Residue replacements in a minibinder against Gracilimonas ParE

The binder covered a largely helical surface of the plasmid stabilization system protein ParE from Gracilimonas, bordered by the edge of a strand near the target's N terminus. Leucines and aromatic residues gave this surface nonpolar patches, with charged and polar side chains scattered among them.

Target sequence: MDDHNFSVRLTEESKENYQQIKTYLISEFGVQVFNFFSEKFLGSLSLISVNPHLFPVFDKAKNIHKAVIRKEVSIFYEINEKENEVIILSIFDNRKDTPDF

Starting minibinder, 79 residues: QTFAELYNRVYDYLDKVVRSSELDLQEVAKELAPLLREMAEAVKDEELRREFLEAANAKSNEEFFEKFDEVLNKGAKEQ

All structures and binding effects described here came from computational prediction, and none was measured.

In the starting design, Y7 and Y11 of binder helix 1 rested against target N35. Further along, binder L14 met target L42, binder D15 formed a salt bridge with target K22, and binder V18 lay against target Y18 and F41. The following loop reached the target's strand, while binder L25 in helix 2 contacted target L45 and S46. Binder helix 4 ran along the target from F36 to V50.

The S21T mutant left predicted binding about the same. In the binder's loop, S21 had made a hydrogen bond to target K15. Threonine kept a hydroxyl and added a methyl group, but it only grazed target R9, L10 and K15. The lost hydrogen bond therefore seemed to be worth little, as is common where water competes for the same groups. The starting design remained the best design so far.

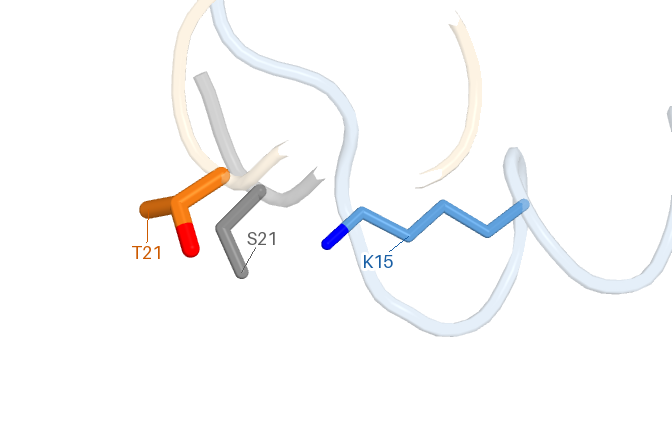
Binder S21T near target K15, with the old side chain in gray, the new one in orange and the target in blue. In every panel, a dashed line is a polar contact in that particular model; the description keeps to bonds found in a majority of the models.

Predicted binding was weaker with F65H. Binder F65, in helix 4, had rested against target S46, whereas the mutant could not be placed reliably on the target. Histidine is smaller and more polar than phenylalanine, so it probably covered this part of the target helix less well. The replacement was dropped.

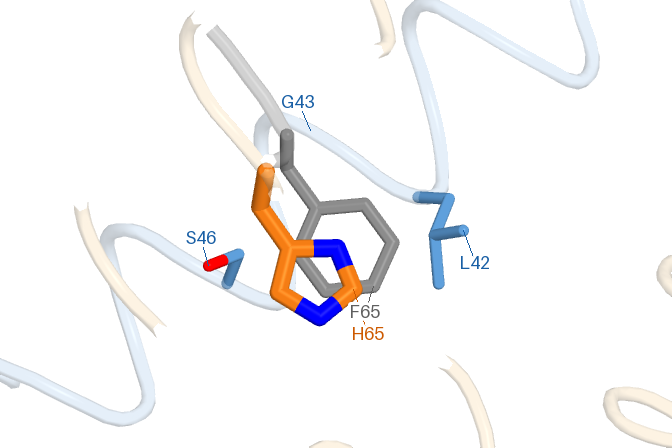
Binder F65H with target L42, G43 and S46.

The double mutant E22D + L23A also weakened predicted binding and was discarded. In the binder's loop, E22 had only brushed target V8, while L23 had made a backbone hydrogen bond with that residue and laid its side chain on target L45. No dependable bound structure emerged for the mutant. Alanine can make the same backbone bond but offers much less nonpolar surface, a plausible cost, although this mutant did not separate the two replacements.

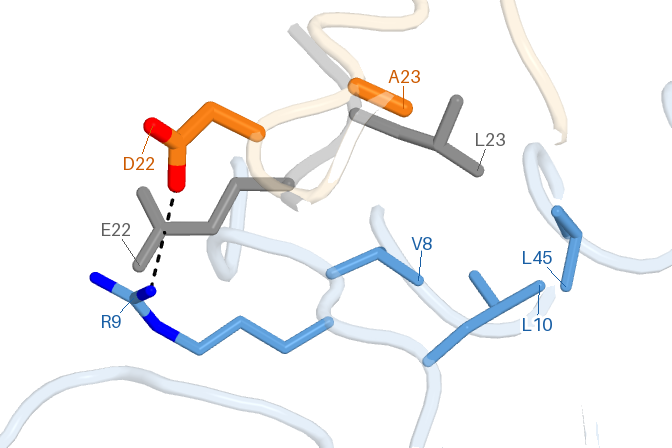
Binder E22D + L23A with target V8, R9, L10 and L45.

N73R made no appreciable difference to predicted binding and was not kept. Binder N73, in helix 4, had leaned on target F36, and arginine did the same. Its extra length and positive charge found no new partner, suggesting that this contact was not selective about the side chain.

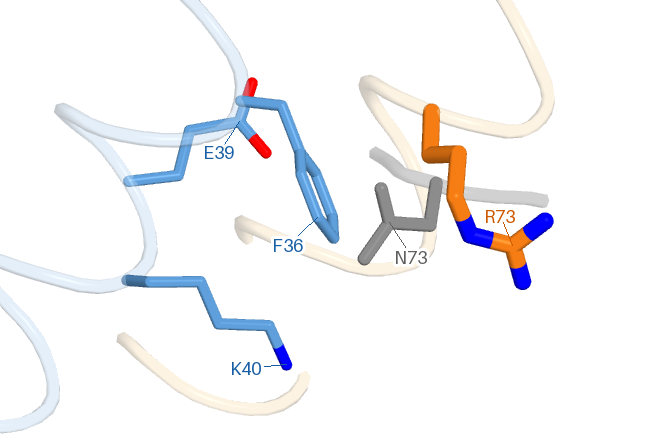
Binder N73R beside target F36, E39 and K40.

With F65Q, predicted binding became weaker. The binder ring that had met target S46 gave way to a flexible, polar amide, and the mutant's position on the target was uncertain. Together with the histidine result, this pointed to a need for a large, mostly nonpolar side chain. F65 stayed.

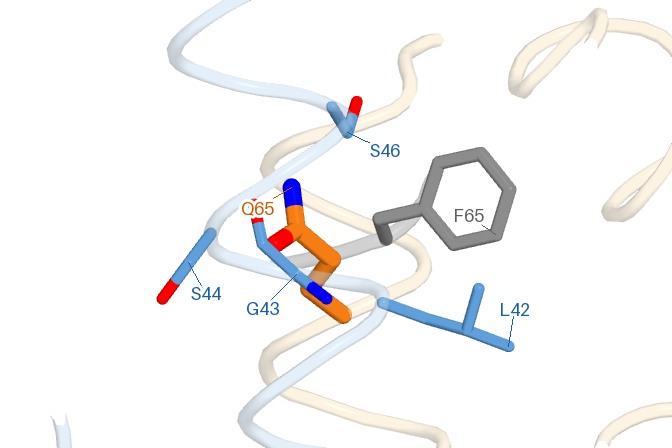
Binder F65Q with target L42, G43, S44 and S46.

D15F gave weaker predicted binding and was set aside. The replacement removed the carboxylate in binder helix 1 that had paired with target K22, and no trustworthy complex was obtained. Although target Y18 was nearby, an aromatic ring apparently could not make up for the lost charge pair.

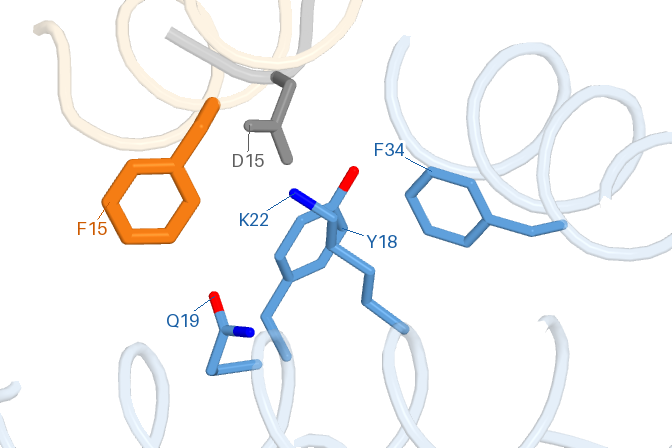
Binder D15F among target Y18, Q19, K22 and F34.

L23F + N73S made predicted binding much stronger. Binder F23 preserved the backbone hydrogen bond to target V8, and where leucine had packed against target L45 alone, the ring reached V8, L10 and L45. Binder S73 only skimmed target F36 and E39, giving up asparagine's closer contact with F36. Elsewhere, binder S21 settled against target K15 and binder L25 against target V8, while binder Y7 and L14 lost their contacts with target N35 and L42, respectively.

One reasonable reading was that the larger ring filled a nonpolar space between the target's strand and helix. Neither replacement was tried alone, however, so the gain belonged to the pair. Both were carried forward in the new best design so far.

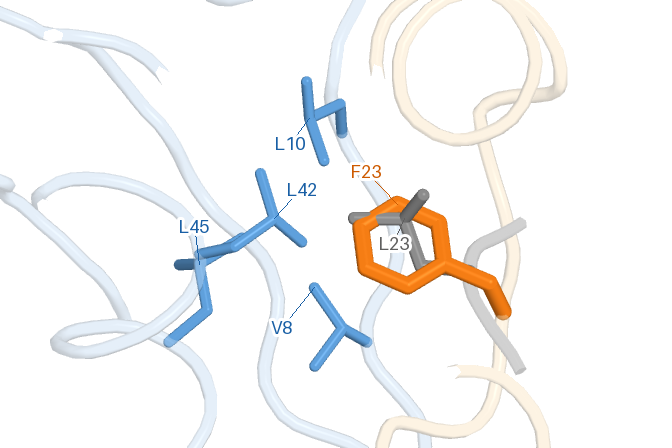
Binder L23F with target V8, L10, L42 and L45.

Against this new background, predicted binding was much weaker for D15N. Binder D15 had still been paired with target K22, and the mutant had no reliable bound arrangement. Asparagine is nearly the same size as aspartate but neutral, which made this a cleaner comparison than phenylalanine. Both results suggested that the negative charge mattered, and D15 was retained.

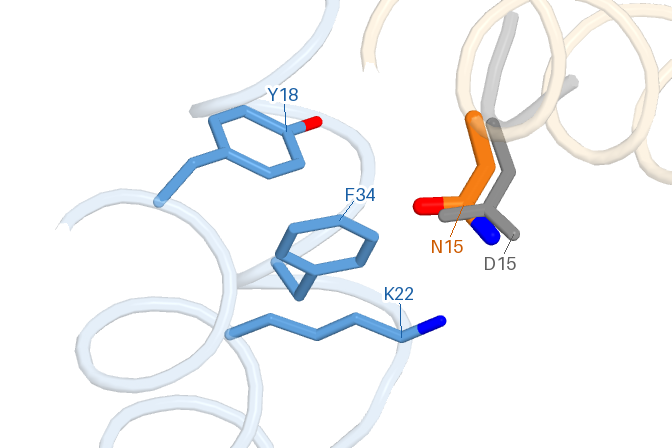
Binder D15N with target Y18, K22 and F34.

E22D on its own led to much weaker predicted binding and was rejected. Binder E22 had sat near target E85, another negative residue. Aspartate kept that charge on a shorter side chain, yet the complex could no longer be modelled with confidence. The contacts did not explain so large an effect. The result also cautioned against blaming the earlier E22D + L23A outcome entirely on alanine.

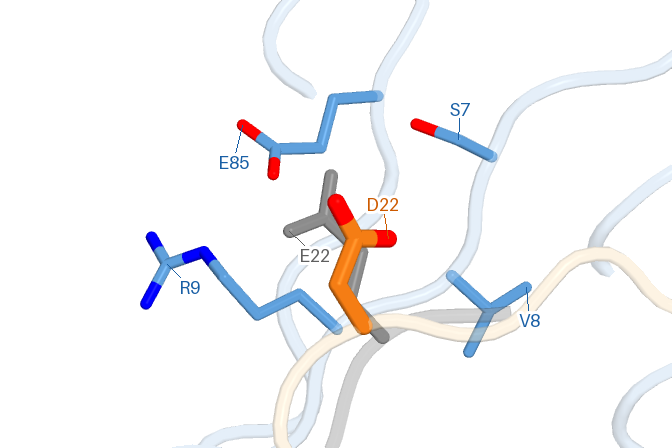
Binder E22D near target S7, V8, R9 and E85.

Predicted binding was essentially unchanged by E22G. Glycine removed the binder's negative charge near target E85 and made only glancing contact with target V8 and R9. Binder Y7 and L14 regained target N35 and L42, and binder R19 gained a backbone hydrogen bond to target K15. In exchange, binder S21 lost its backbone bond with target L10 and its contacts with K15. These changes may have cancelled out, and the glutamate side chain itself appeared dispensable. The replacement was not adopted.

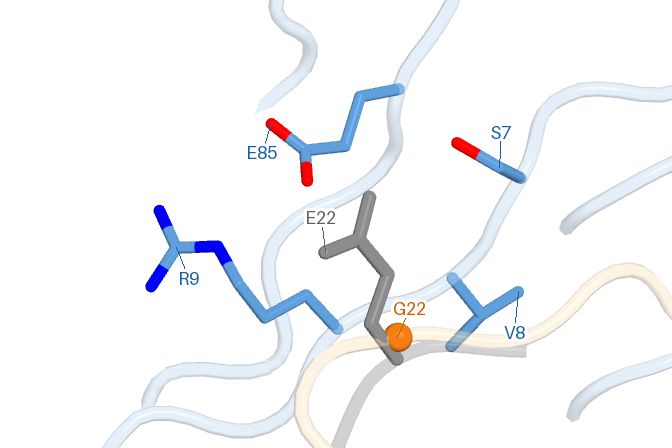
Binder E22G near target S7, V8, R9 and E85.

The D69H mutant had stronger predicted binding. In binder helix 4, D69 had formed a salt bridge with target K40, but at the price of lying close to the negative target E39. Histidine still packed against K40 and now made a hydrogen bond to E39, while binder L14 recovered its contact with target L42. A mostly neutral side chain that can donate a hydrogen bond probably suited these adjacent opposite charges better than an acid that attracted one and repelled the other. D69H joined the best design so far.

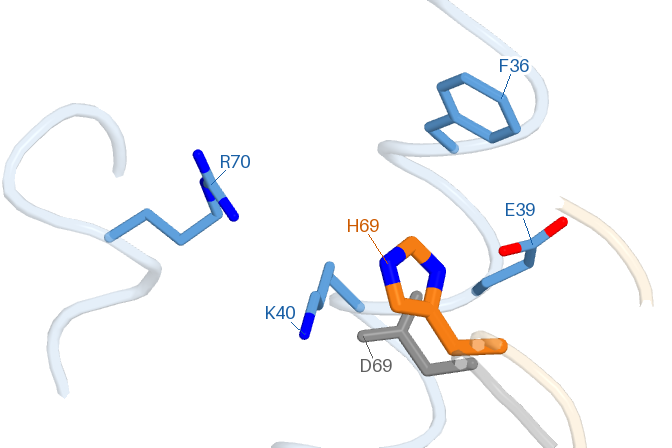
Binder D69H with target F36, E39, K40 and R70.

Y11H strengthened predicted binding further and was kept as well. In binder helix 1, tyrosine had by now been touching target N35 and E39, with a hydrogen bond to E39, and histidine reproduced all of this. The differences lay nearby: binder L14 traded target L42 for S38 and E39, and binder H69 added packing against E39. The smaller ring may have let its neighbours close around that glutamate, though the contacts of position 11 alone did not account for the gain.

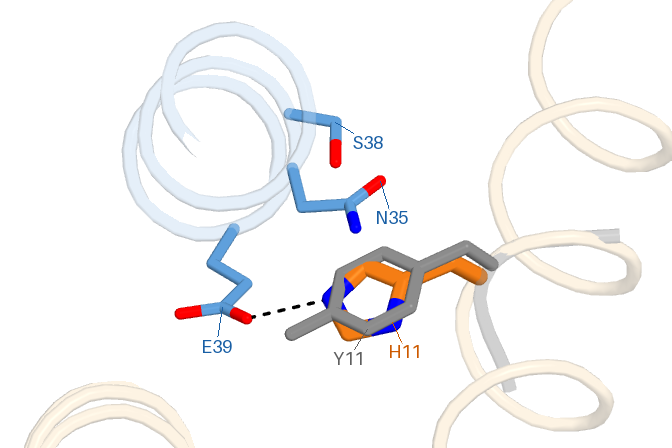
Binder Y11H with target N35, S38 and E39.

For E22R + V28A, predicted binding came out weaker. Arginine in the binder's loop might have turned the repulsion from target E85 into an attraction, but it merely brushed target V8 and L10. Binder position 28, in helix 2, had no consistent target contact as either valine or alanine. The binder shifted, so that its N8 made a hydrogen bond to target N35 and its L14 met target Y18 and F41, while its H11 and L14 lost their hold on target E39. That loss may have been the cost, but it could not be assigned to either replacement. Neither was kept.

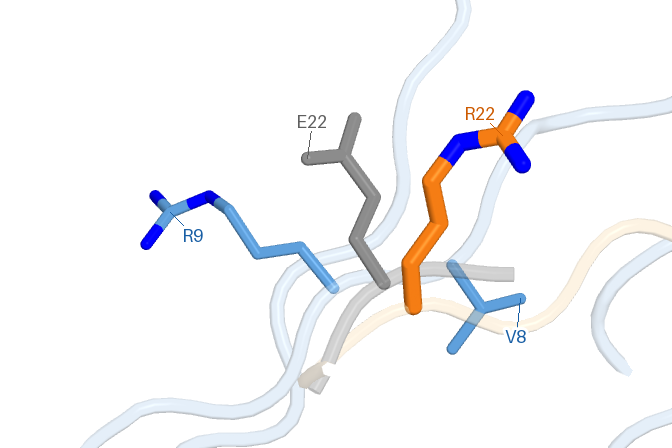
Binder E22R beside target V8 and R9.

Predicted binding held about level with F65Y. Binder F65 now lay across target L42, G43 and S46, and tyrosine covered the same residues. Glycine leaves a hollow on a helix surface, and a six-membered aromatic ring probably fitted over G43 in a way that histidine and glutamine had not. The added hydroxyl brought no evident benefit, so phenylalanine remained.

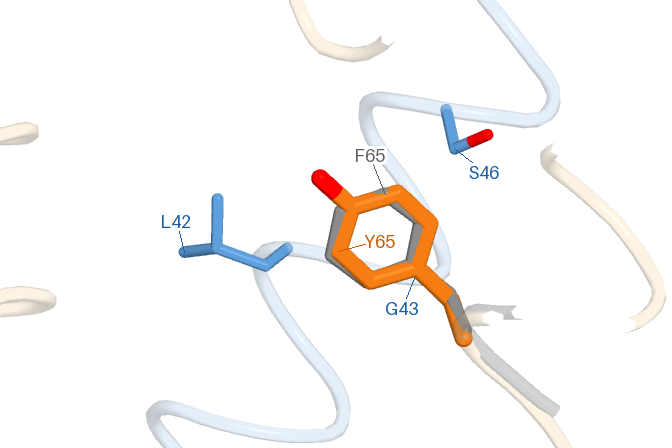
Binder F65Y with target L42, G43 and S46.

Y7P + L72I produced much weaker predicted binding and was dropped. Binder Y7 had made only faint contact with target Q32, N35, F36 and E39, while binder L72 had packed against E39. The mutant yielded no convincing complex. Proline lacks the backbone NH used in helical hydrogen bonds and could have disturbed helix 1, while isoleucine branches closer to the backbone than leucine and could have fitted poorly in helix 4. Either or both may have been responsible.

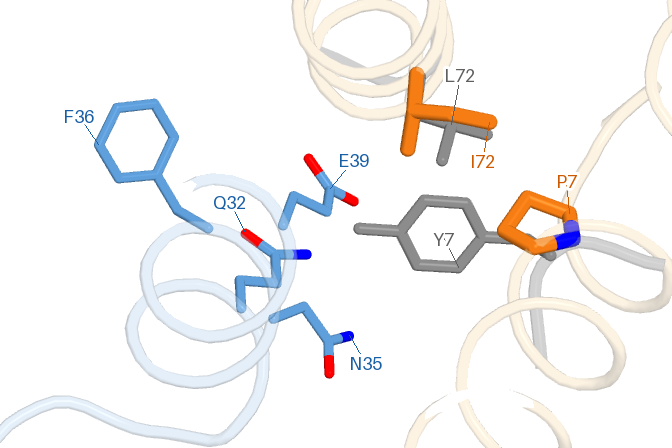
Binder Y7P + L72I with target Q32, N35, F36 and E39.

Predicted binding was also much weaker for K59N + L72Y. Binder K59 lay in a loop without lasting target contact, whereas binder L72 sat against target E39. The new contacts could not be established because the mutant's placement was uncertain. Tyrosine may have been too bulky for leucine's space, but an effect of K59N on the binder itself could not be excluded. The pair was not carried forward.

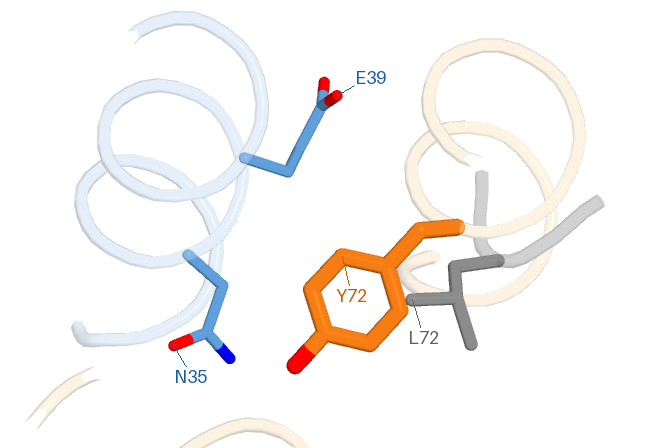
Binder L72Y near target N35 and E39.

D24T left predicted binding roughly where it was. Binder D24, in the loop, had made a hydrogen bond to target N5, and threonine rested against target S7 instead. Binder Y7 regained target N35, and binder R19 gained a backbone hydrogen bond to target K15 while leaving the vicinity of the positive target K22. Binder S21, however, lost its hydrogen bonds to target L10 and K15. As with E22G, the loop seemed to exchange one set of polar contacts for another of similar value, and the replacement was not kept.

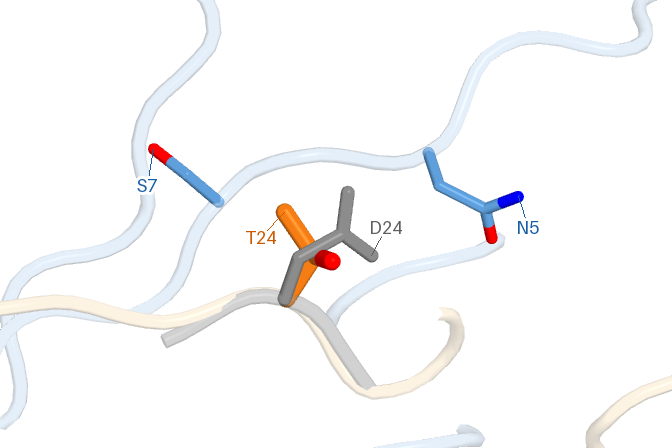
Binder D24T with target N5 and S7.

The best design overall carried Y11H + L23F + D69H + N73S. Its predicted binding was much stronger than that of the starting design, and its interface was modelled with confidence.

Final sequence: QTFAELYNRVHDYLDKVVRSSEFDLQEVAKELAPLLREMAEAVKDEELRREFLEAANAKSNEEFFEKFHEVLSKGAKEQ

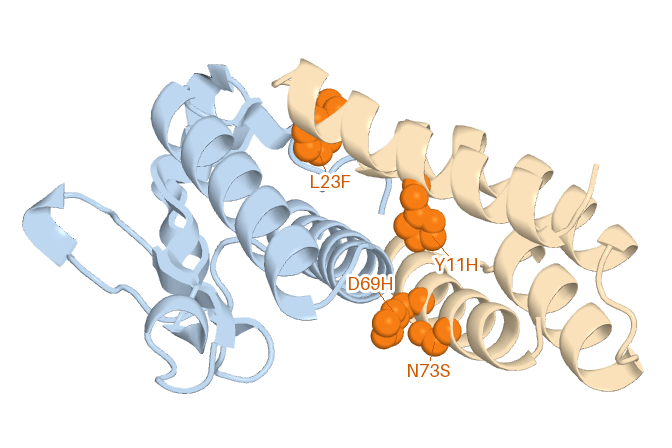
The final complex, with the target in pale blue, the binder in pale orange and the side chains of Y11H, L23F, D69H and N73S as orange spheres.

Taken together, the predictions favored aromatic rings at two binder positions: phenylalanine at 23, spanning target V8, L10 and L45 while its backbone paired with the strand, and phenylalanine or tyrosine at 65, over target L42, G43 and S46. The support for F23 came jointly with N73S. They also favored a negative charge at binder position 15, opposite target K22, and compact hydrogen-bonding histidines at binder positions 11 and 69, around target E39. Binder L14, V18, L25, F68 and L72 supplied further packing, although none was varied alone.

The predictions disfavored smaller polar side chains at binder position 65, loss of the charge at 15, and aspartate at 22 or 69. Proline in helix 1 and changes to L72 were suspect too, on the weaker evidence of double mutants. Reshuffling the loop's polar contacts brought no predicted gain.